Mutating a minibinder against an EthD domain-containing protein

The target is an EthD domain-containing protein: MTEQNAPAIVYVSYQGTPQTRFDRDYYVAHHLPLVVRSWQRHGLESASAFFPAVEASGTIAICEIRFRDTAAMEAAFAAPETPAVMADVARFTDVQPDLARAVAL

The starting design is a 75-residue minibinder: MSLMEEMFSLFLRSLEQMMAEDPEEALRILRELLYGGDSAGSSRPARLFSPEQRPVLRRMERSAEEAVRERRRRQ

In silico complex, binder last:
């Protein structure tokens, strides 16, 4: 067993304004559960959503997604469930998400 | 290569896999990704993918259409 297995952490962020369509109730009640059940078998460990405390232009939503490791993240993105996850974005927003990797220390 | 480029490559493999298993569902999803909102009575622009990525998805849409036609010929 190696100790250098680091989780793969992806931040999914959405940029917009207070007028940007972003259905928070759908995101939390439907989209995130879809993400979890779609990727759970592919090594997803958690998906956590955060919304700004004050509405302003900039980041209007962000999700932290953790996978067991990079191989798990890649398997999830390539999985047959993933097209449905991506298509579901249109149900809660018109904004293209930004993705970023983080490295755990 | 950016995370978005890596994700797009992996996503294309996921679409290929879906087309092999259920081409009618793949076609429905591709149209939602490309044209989004028109089919559900919502006028939302499809902005999930870059102008460079969209032609790739349109080619996959045509492949999915052919797969659906072939499946229907075999009943």
């Amino acid at each position: 067993m190696t100790e250098q297995n680091a989780p793969a952490i992806v931040y999914v962020s959405y940029q917009g304004t207070p007028q940007t369509r972003f259905d928070r109730d759908y995101y939390v009640a439907h989209h995130l559960p879809l993400v979890v059940r779609s990727w759970q078998r592919h090594g997803l460990e958690s998906a956590s959503a955060f919304f700004p405390a004050v509405e302003a232009s900039g980041t209007i939503a962000i999700c932290e997604i953790r996978f067991r490791d990079t191989a798990a993240m890649e398997a999830a993105f390539a999985a047959p469930e993933t097209p449905a996850v991506m298509a579901d974005v249109a149900r809660f927003t018109d904004v293209q998400p930004d993705l970023a990797r983080a490295v755990a220390l | 290569m950016s995370l978005m480029e890596e994700m797009f490559s992996l996503f294309l493999r996921s679409l290929e896999q879906m087309m092999a298993e259920d081409p009618e569902e793949a076609l429905r999803i591709l149209r939602e990704l490309l044209y989004g909102g028109d089919s559900a009575g919502s006028s939302r622009p499809a902005r999930l993918f870059s102008p460079e990525q969209r032609p790739v998805l349109r080619r996959m849409e045509r492949s999915a259409e052919e797969a659906v036609r072939e499946r229907r010929r075999r009943q």

The site is largely nonpolar. The binder's first two helices lie against a mostly helical stretch of the target that includes Phe77, Pro83, Met86 and Ala87. The start of helix 1 also meets a target strand at Leu99, and a binder loop runs beside target Asp94 and Gln96.

Every structure and binding outcome here comes from computation, not measurement. Each mutant is made from the baseline, the best design so far, and compared with it. All mutations are in the binder, and target residues are marked as such.

1. The first mutant combines Phe11His, Ile29Tyr, Arg44Glu and Arg47His. Phe11 rests on target Thr82, Pro83 and Met86, and Ile29 on target Pro83, Ala84 and Ala87. In the loop, Arg44 hydrogen-bonds to the backbone of target Ala90, while Arg47 makes little contact. The predicted binding call is a large loss. No reliable bound structure emerges, so the cause cannot be traced to one mutation.

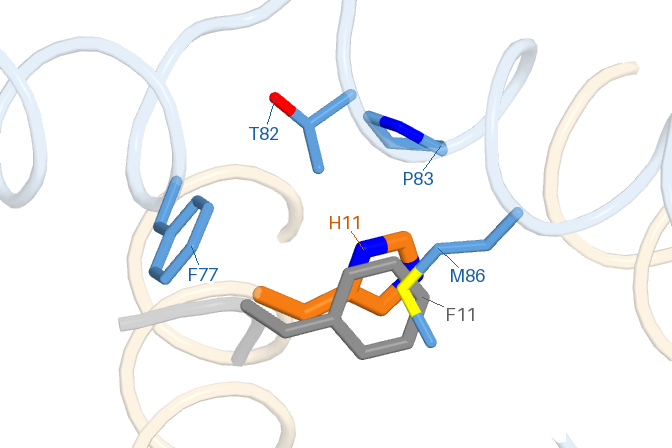
Phe11His is shown with the old side chain in gray, the new one in orange, and target Phe77, Thr82, Pro83 and Met86 in blue. These views use one predicted model apiece and draw its polar contacts as dashes; the description keeps to bonds found in a majority of the models.

2. Leu10Glu replaces a helix 1 leucine that lies against target Glu74, Phe77 and Ala78. Against the baseline, this mutant loses heavily on predicted affinity. The binder cannot be placed with confidence, plausibly because a carboxylate is costly to bury against nonpolar residues and is repelled by target Glu74.

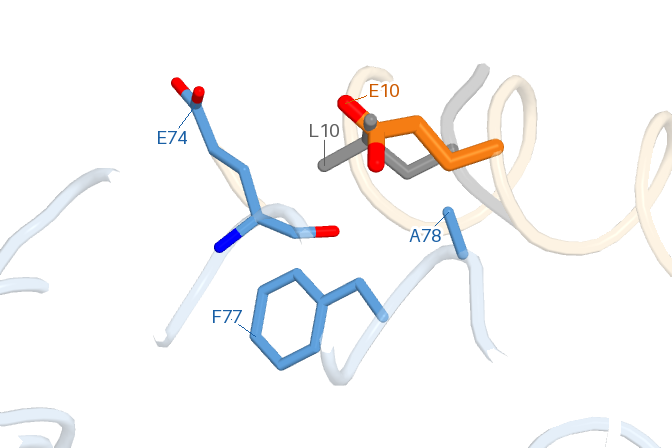
Leu10Glu is shown beside target Glu74, Phe77 and Ala78.

3. Met4Lys, Ile29Arg, Leu33Trp and Arg47Leu come together. Met4 touches target Leu99, Ile29 and Leu33 meet target Ala87 from helix 2, and Arg47 is peripheral. The set is predicted to make the binder far less potent than the baseline. Its new contacts are uncertain, but added charge and bulk on a nonpolar face may be responsible.

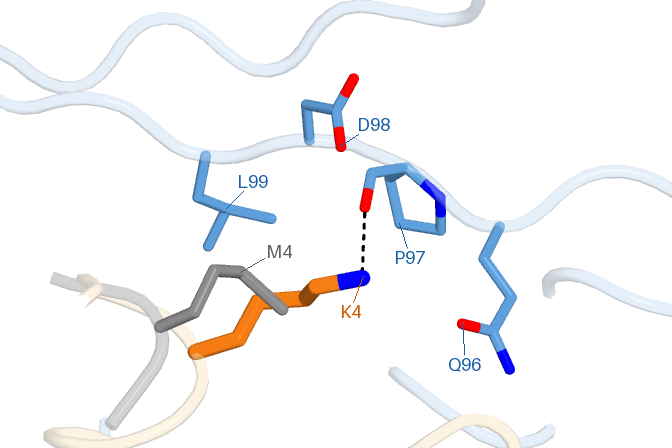
Met4Lys appears with target Gln96, Pro97, Asp98 and Leu99.

4. Leu33Met changes a helix 2 residue that sits on target Met86 and Ala87. The computed call is a loss of binding. Methionine keeps both partners, while Leu3 gains target Val10, Met73 and Phe77, and Ser14 leaves target Ala79. These contacts do not readily explain the loss, though a more flexible side chain may cost more to hold still.

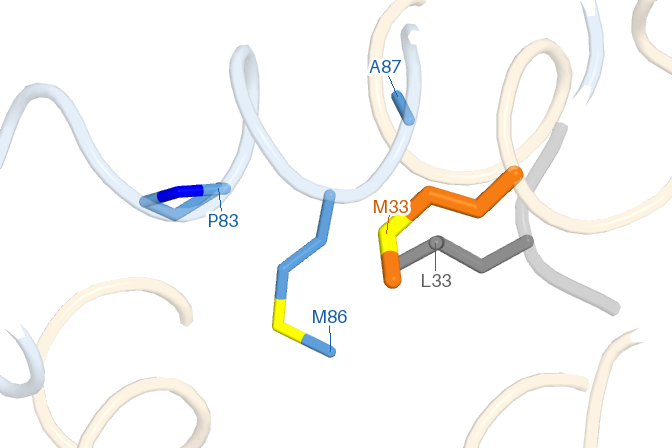
Leu33Met is drawn with target Pro83, Met86 and Ala87.

5. This mutant carries Leu3Tyr, Leu15Met, Met18Asp and Arg47Phe. Leu3 lies along the target strand from Leu99 to Arg101, Leu15 and Met18 meet target Pro83, and Arg47 grazes target Asp94 and Gln96. It falls far behind the baseline in predicted affinity. No dependable complex is modelled; the tyrosine may crowd the strand, or the aspartate may sit poorly against proline.

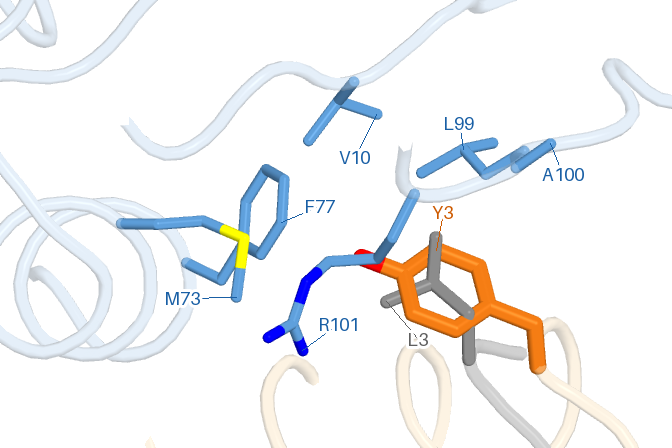
Leu3Tyr is shown among target Val10, Met73, Phe77, Leu99, Ala100 and Arg101.

6. Phe11Ala, Ser14Ala, Met19Ile and Leu48Val are made together. Phe11 covers target Thr82, Pro83 and Met86, Ser14 meets target Ala78, Ala79 and Pro83, and Met19 has no lasting contact. Leu48 touches target Val89, and its backbone hydrogen-bonds to target Gln96. The binder is expected to be far more potent, and this mutant becomes the baseline. Both alanines touch only target Pro83, while Val48 keeps the leucine's contacts and also leans on target Gln96. Leu3 gains target Val10 and Phe77, and Met7 gains target Thr82, although Leu10, Met18 and Arg44 give up some contact. Small, helix-favoring alanines may let helix 1 settle better, but no mutation can be credited alone.

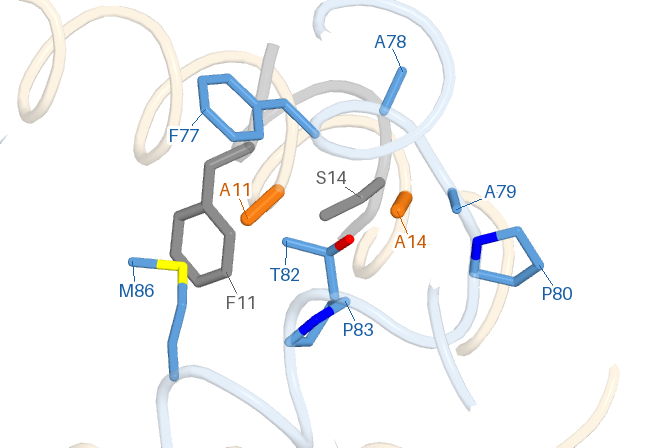
Ser14Ala and Phe11Ala appear with target residues including Ala78, Thr82, Pro83 and Met86.

7. Gly41Thr adds a side chain at a loop position with no persistent target contact. The predicted binding call is essentially no change, and Gly41 stays. Threonine finds no steady partner either, which probably explains the tie.

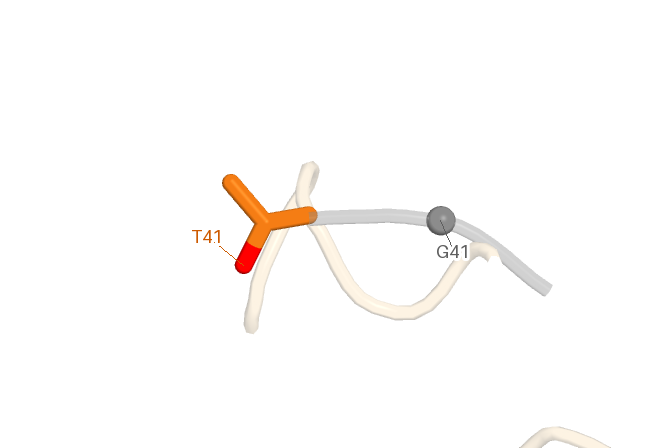
Gly41Thr is shown with the old binder overlaid on the new pose and no target residue near enough to draw.

8. Val48Ser alters the loop residue that touches target Val89 and Gln96 and bonds to the latter through its backbone. The mutant roughly ties with the baseline on predicted affinity, so Val48 is kept. Serine instead touches target Met86 and hydrogen-bonds to its backbone, perhaps offsetting what is lost.

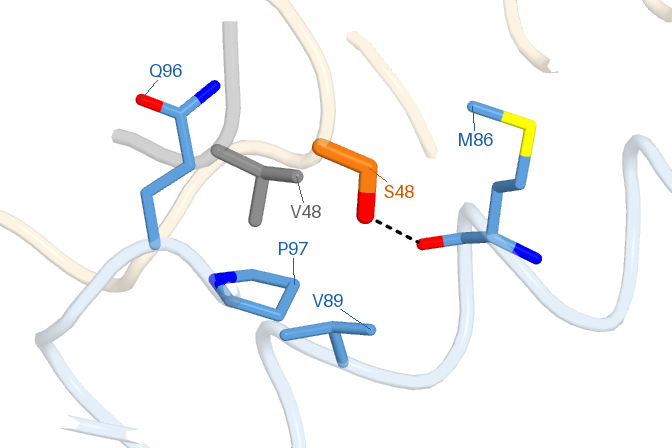
Val48Ser is drawn beside target Met86, Val89, Gln96 and Pro97.

9. The mutations here are Leu3Tyr, Met7Asn, Leu10Met and Glu32Trp. Leu3, Met7 and Leu10 gather around target Phe77, and Glu32 forms a salt bridge with target Arg91. Modelling suggests a binder far less potent than the baseline. Its placement is unresolved, but asparagine is short and polar for this nonpolar patch, and tryptophan cannot keep the salt bridge.

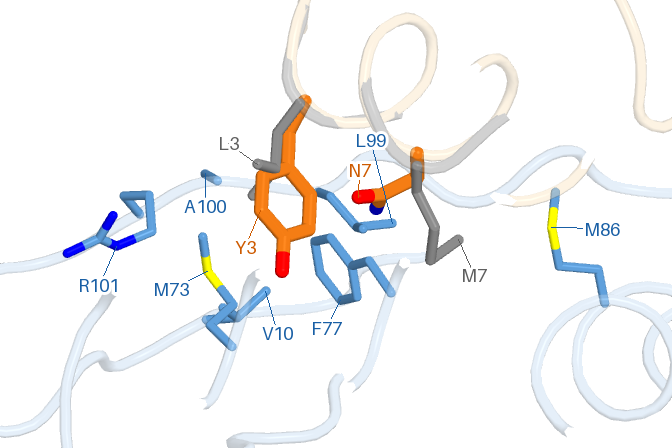
Met7Asn and Leu3Tyr, overlaid on the earlier design's pose, appear near target Val10, Phe77, Met86 and Leu99.

10. Leu3Trp is combined with Ile29His, Gly37Lys and Arg47Gln. Leu3 contacts target Val10, Phe77, Leu99 and Arg101, Ile29 contacts target Pro83 and Ala84, and the two loop residues only brush the surface. The computed binding call is a large loss. No trustworthy pose results; an oversized ring at position 3 or a polar one at 29 could contribute.

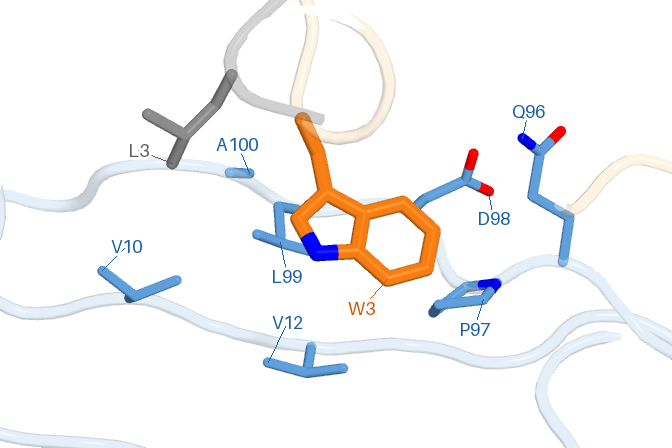
Leu3Trp, overlaid on the earlier design's pose, is shown with target Val10, Val12 and Gln96 through Ala100.

11. This mutant has Glu6Gln, Leu15Val, Gly37Phe and Arg47Glu. Glu6 sits near the like-charged target Glu74, Leu15 touches target Pro83, and Gly37 and Arg47 skim target Asp94. It loses to the baseline by a wide margin in predicted affinity. With no reliable structure the cause is open, though any repulsion relieved at position 6 may be outweighed by changes such as placing glutamate near target Asp94.

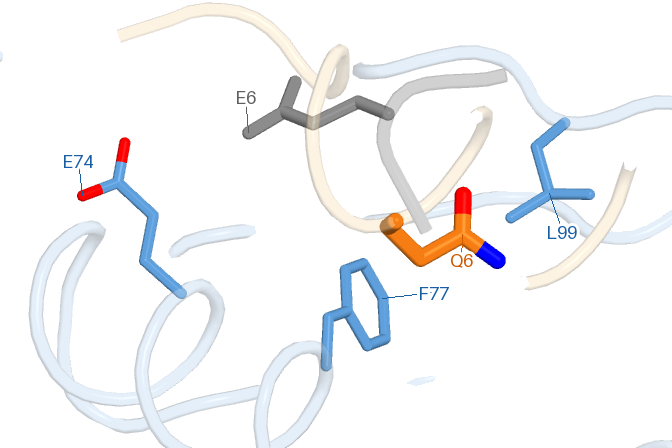
Glu6Gln appears beside target Glu74, Phe77 and Leu99.

12. Arg47Asn changes a loop residue in faint contact with target Asp94 and Gln96. The binder is predicted to be about as potent as the baseline, which keeps Arg47. Asparagine just reaches target Asp94, and the tie suggests that a positive charge is dispensable here.

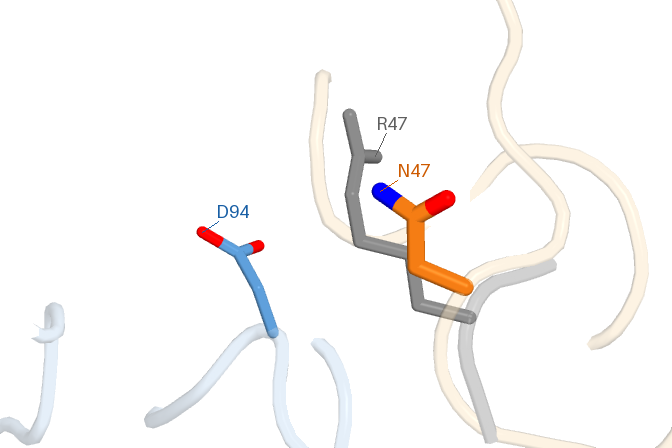
Arg47Asn is shown with target Asp94.

13. Leu3Gln, Ala14Leu, Gly37Ala and Ser50Ile come as a set. Leu3 meets the patch around target Phe77 and Leu99, Ala14 meets target Pro83, and Gly37 and Ser50 make little or no contact. The predicted call is a large loss of binding. The complex is too uncertain to read, but polarity at position 3 and bulk at 14 are both plausible causes.

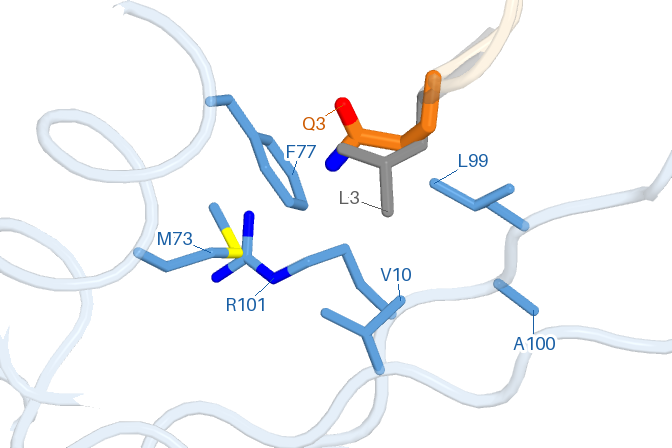
Leu3Gln is drawn among target Val10, Met73, Phe77, Leu99, Ala100 and Arg101.

14. Ala14Tyr joins Gly36Met, Gly37Tyr and Phe49Leu. Ala14 rests on target Pro83 and Phe49 on target Met86, while both glycines graze target Ala90. Against the baseline, the mutant loses badly on modelled affinity. Tyr14 and Tyr37 hydrogen-bond to the target backbone at Ala78 and Met86 respectively, and Met36 spreads over target Val89, Ala90, Asp94 and Val95. The backbone bond to target Gln96 passes from Val48 to Met36, and Leu49 has no steady contact. The new interactions may come at the price of a better loop arrangement.

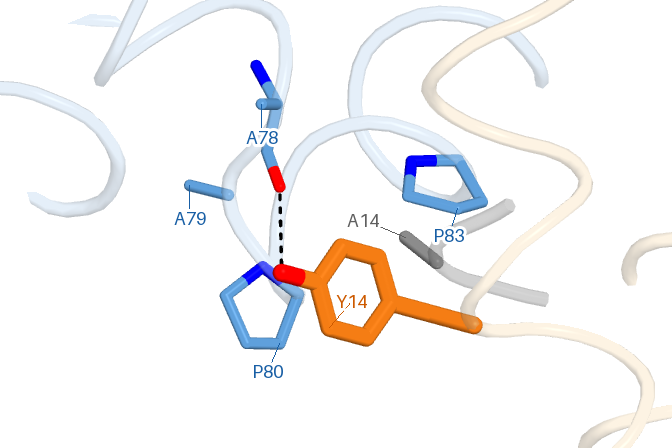
Ala14Tyr appears with target Ala78, Ala79, Pro80 and Pro83.

15. Met4Phe replaces a helix 1 residue that only skims target Met86, Gln96, Pro97 and Leu99. It is predicted to make the binder more potent, and the mutant becomes the baseline. The ring packs against those same residues, probably because its broad, rigid face fills space that methionine leaves loose. Glu6 also no longer lies close to target Glu74, which may help.

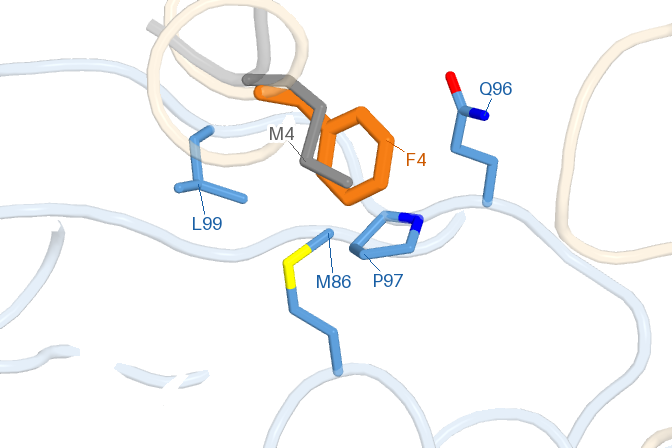
Met4Phe is shown beside target Met86, Gln96, Pro97 and Leu99.

16. This mutant combines Met7Leu, Leu33Ile, Gly36Met and Gln53Val. Met7 reaches target Trp39, Phe77, Thr82, Met86 and Leu99, and Leu33 covers target Met86 and Ala87. Gly36 brushes target Ala90, and Gln53 in helix 3 hydrogen-bonds to target Gln96. The computed binding call is a loss. Leu7 keeps only target Phe77 and Met86, Ile33 loses target Met86, and positions 48 and 53 stop bonding to target Gln96. Contacts from Met36 to target Ala90 and Arg91 apparently cannot compensate.

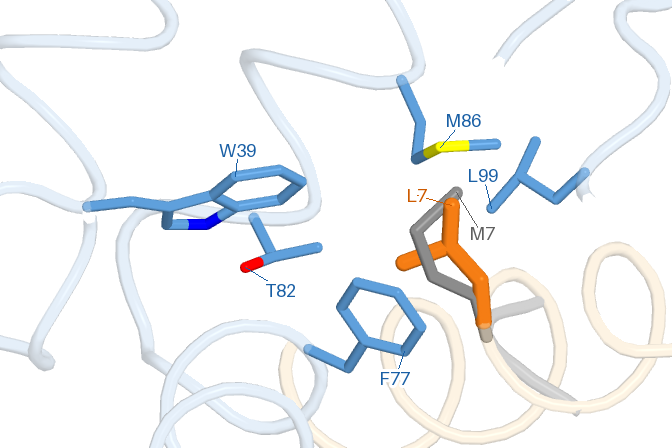
Met7Leu is drawn with target Trp39, Phe77, Thr82, Met86 and Leu99.

17. Leu3Met, Leu10Phe, Gly37Met and Phe49Leu are made together. Both leucines touch target Phe77, Gly37 grazes target Arg91, and Phe49 lies on target Met86. The mutant trails the baseline in predicted affinity. Met3 adds target Val10 and Met73, Phe10 keeps the leucine's partners, and Met37 stays marginal. Leu49 lets go of target Met86 and Gln53 loses its hydrogen bond, which may account for the decline.

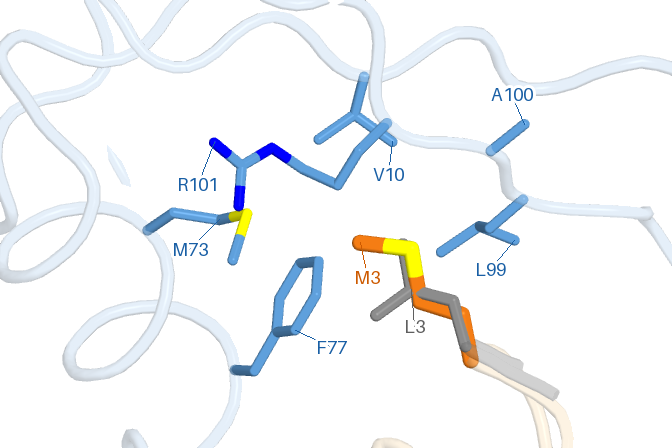
Leu3Met appears among target Val10, Met73, Phe77, Leu99, Ala100 and Arg101.

18. The next set is Phe8His, Ala14Thr, Val48Gly and Gln53Phe. Phe8 touches target Met86, Ala14 target Pro83, and Val48 target Val89, Ala90, Asp94 and Gln96; Val48 and Gln53 both hydrogen-bond to that glutamine. The binder is expected to be far less potent than the baseline. His8 keeps its partner, Thr14 bonds to the backbone of target Ala78, and the Ser50 backbone bonds to target Gln96. However, Gly48 and Phe53 make little or no contact, so a loosened loop is one possible reason.

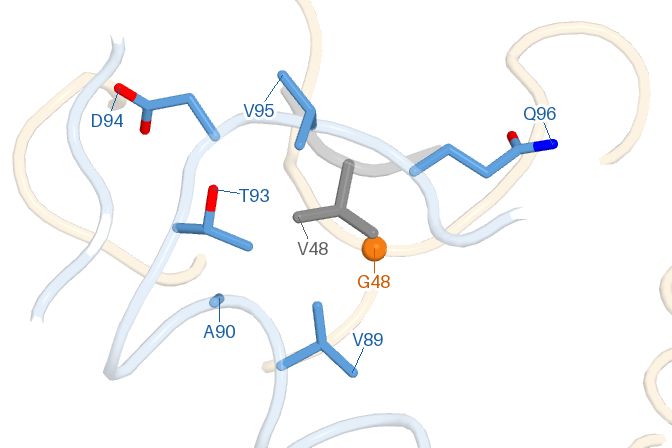
Val48Gly is shown with target Val89, Ala90 and Thr93 through Gln96.

19. Leu15Arg comes with Glu32Ser, Gly36Tyr and Ala46Val. Leu15 touches target Pro83, Glu32 pairs with target Arg91, and Gly36 and Ala46 just reach target Ala90. The predicted binding call is a large loss. No credible pose is found, but a missing salt bridge, a charge against proline and a bulkier loop could each contribute.

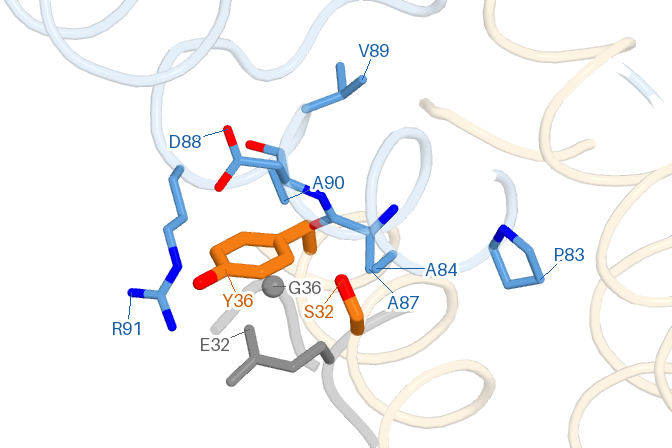
Glu32Ser and Gly36Tyr, overlaid on the earlier design's pose, appear near target Ala87, Asp88, Ala90 and Arg91.

The best design overall is mutant 15, which is predicted to bind far better than the start. It carries Met4Phe, Phe11Ala, Ser14Ala, Met19Ile and Leu48Val: MSLFEEMFSLALRALEQMIAEDPEEALRILRELLYGGDSAGSSRPARVFSPEQRPVLRRMERSAEEAVRERRRRQ

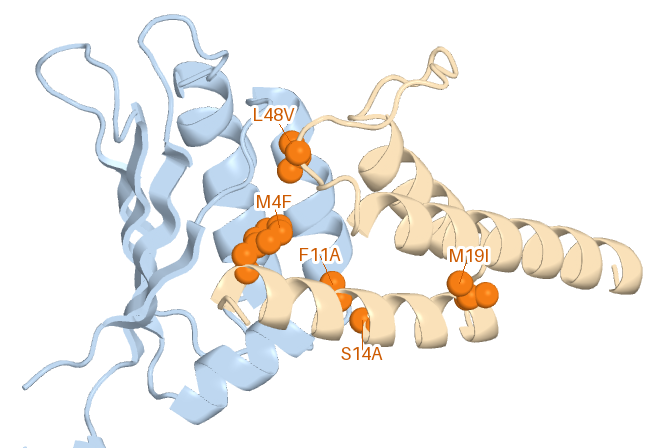
The whole final complex is shown with the target in pale blue, the binder in pale orange, and side chains that differ from the start as orange spheres.

For this target, the predictions favor a nonpolar face on helix 1, with Leu3, Phe4, Met7, Phe8 and Leu10 covering the region of target Phe77, Met86 and Leu99. The clearest evidence comes from single mutations: phenylalanine is preferred to methionine at position 4, leucine to glutamate at 10, and, in helix 2, leucine to methionine at 33. Around target Pro83, the favored design has alanines at 11 and 14, flanked by Leu15 and Ile29, although the alanines are tested only within a group.

At the polar edge, that design pairs Glu32 with target Arg91 and bonds to target Gln96 through Gln53 and the Val48 backbone, with Phe49 resting on target Met86. Arg47 forms a salt bridge with target Asp94, yet an earlier baseline tolerates asparagine there, as it does Thr41 and Ser48. The predictions argue against putting charged or polar residues on the nonpolar face. More tentatively, since these changes come only in combinations, they disfavor large rings at position 3, larger residues at 14, 36 and 37, and replacing Phe49 with leucine.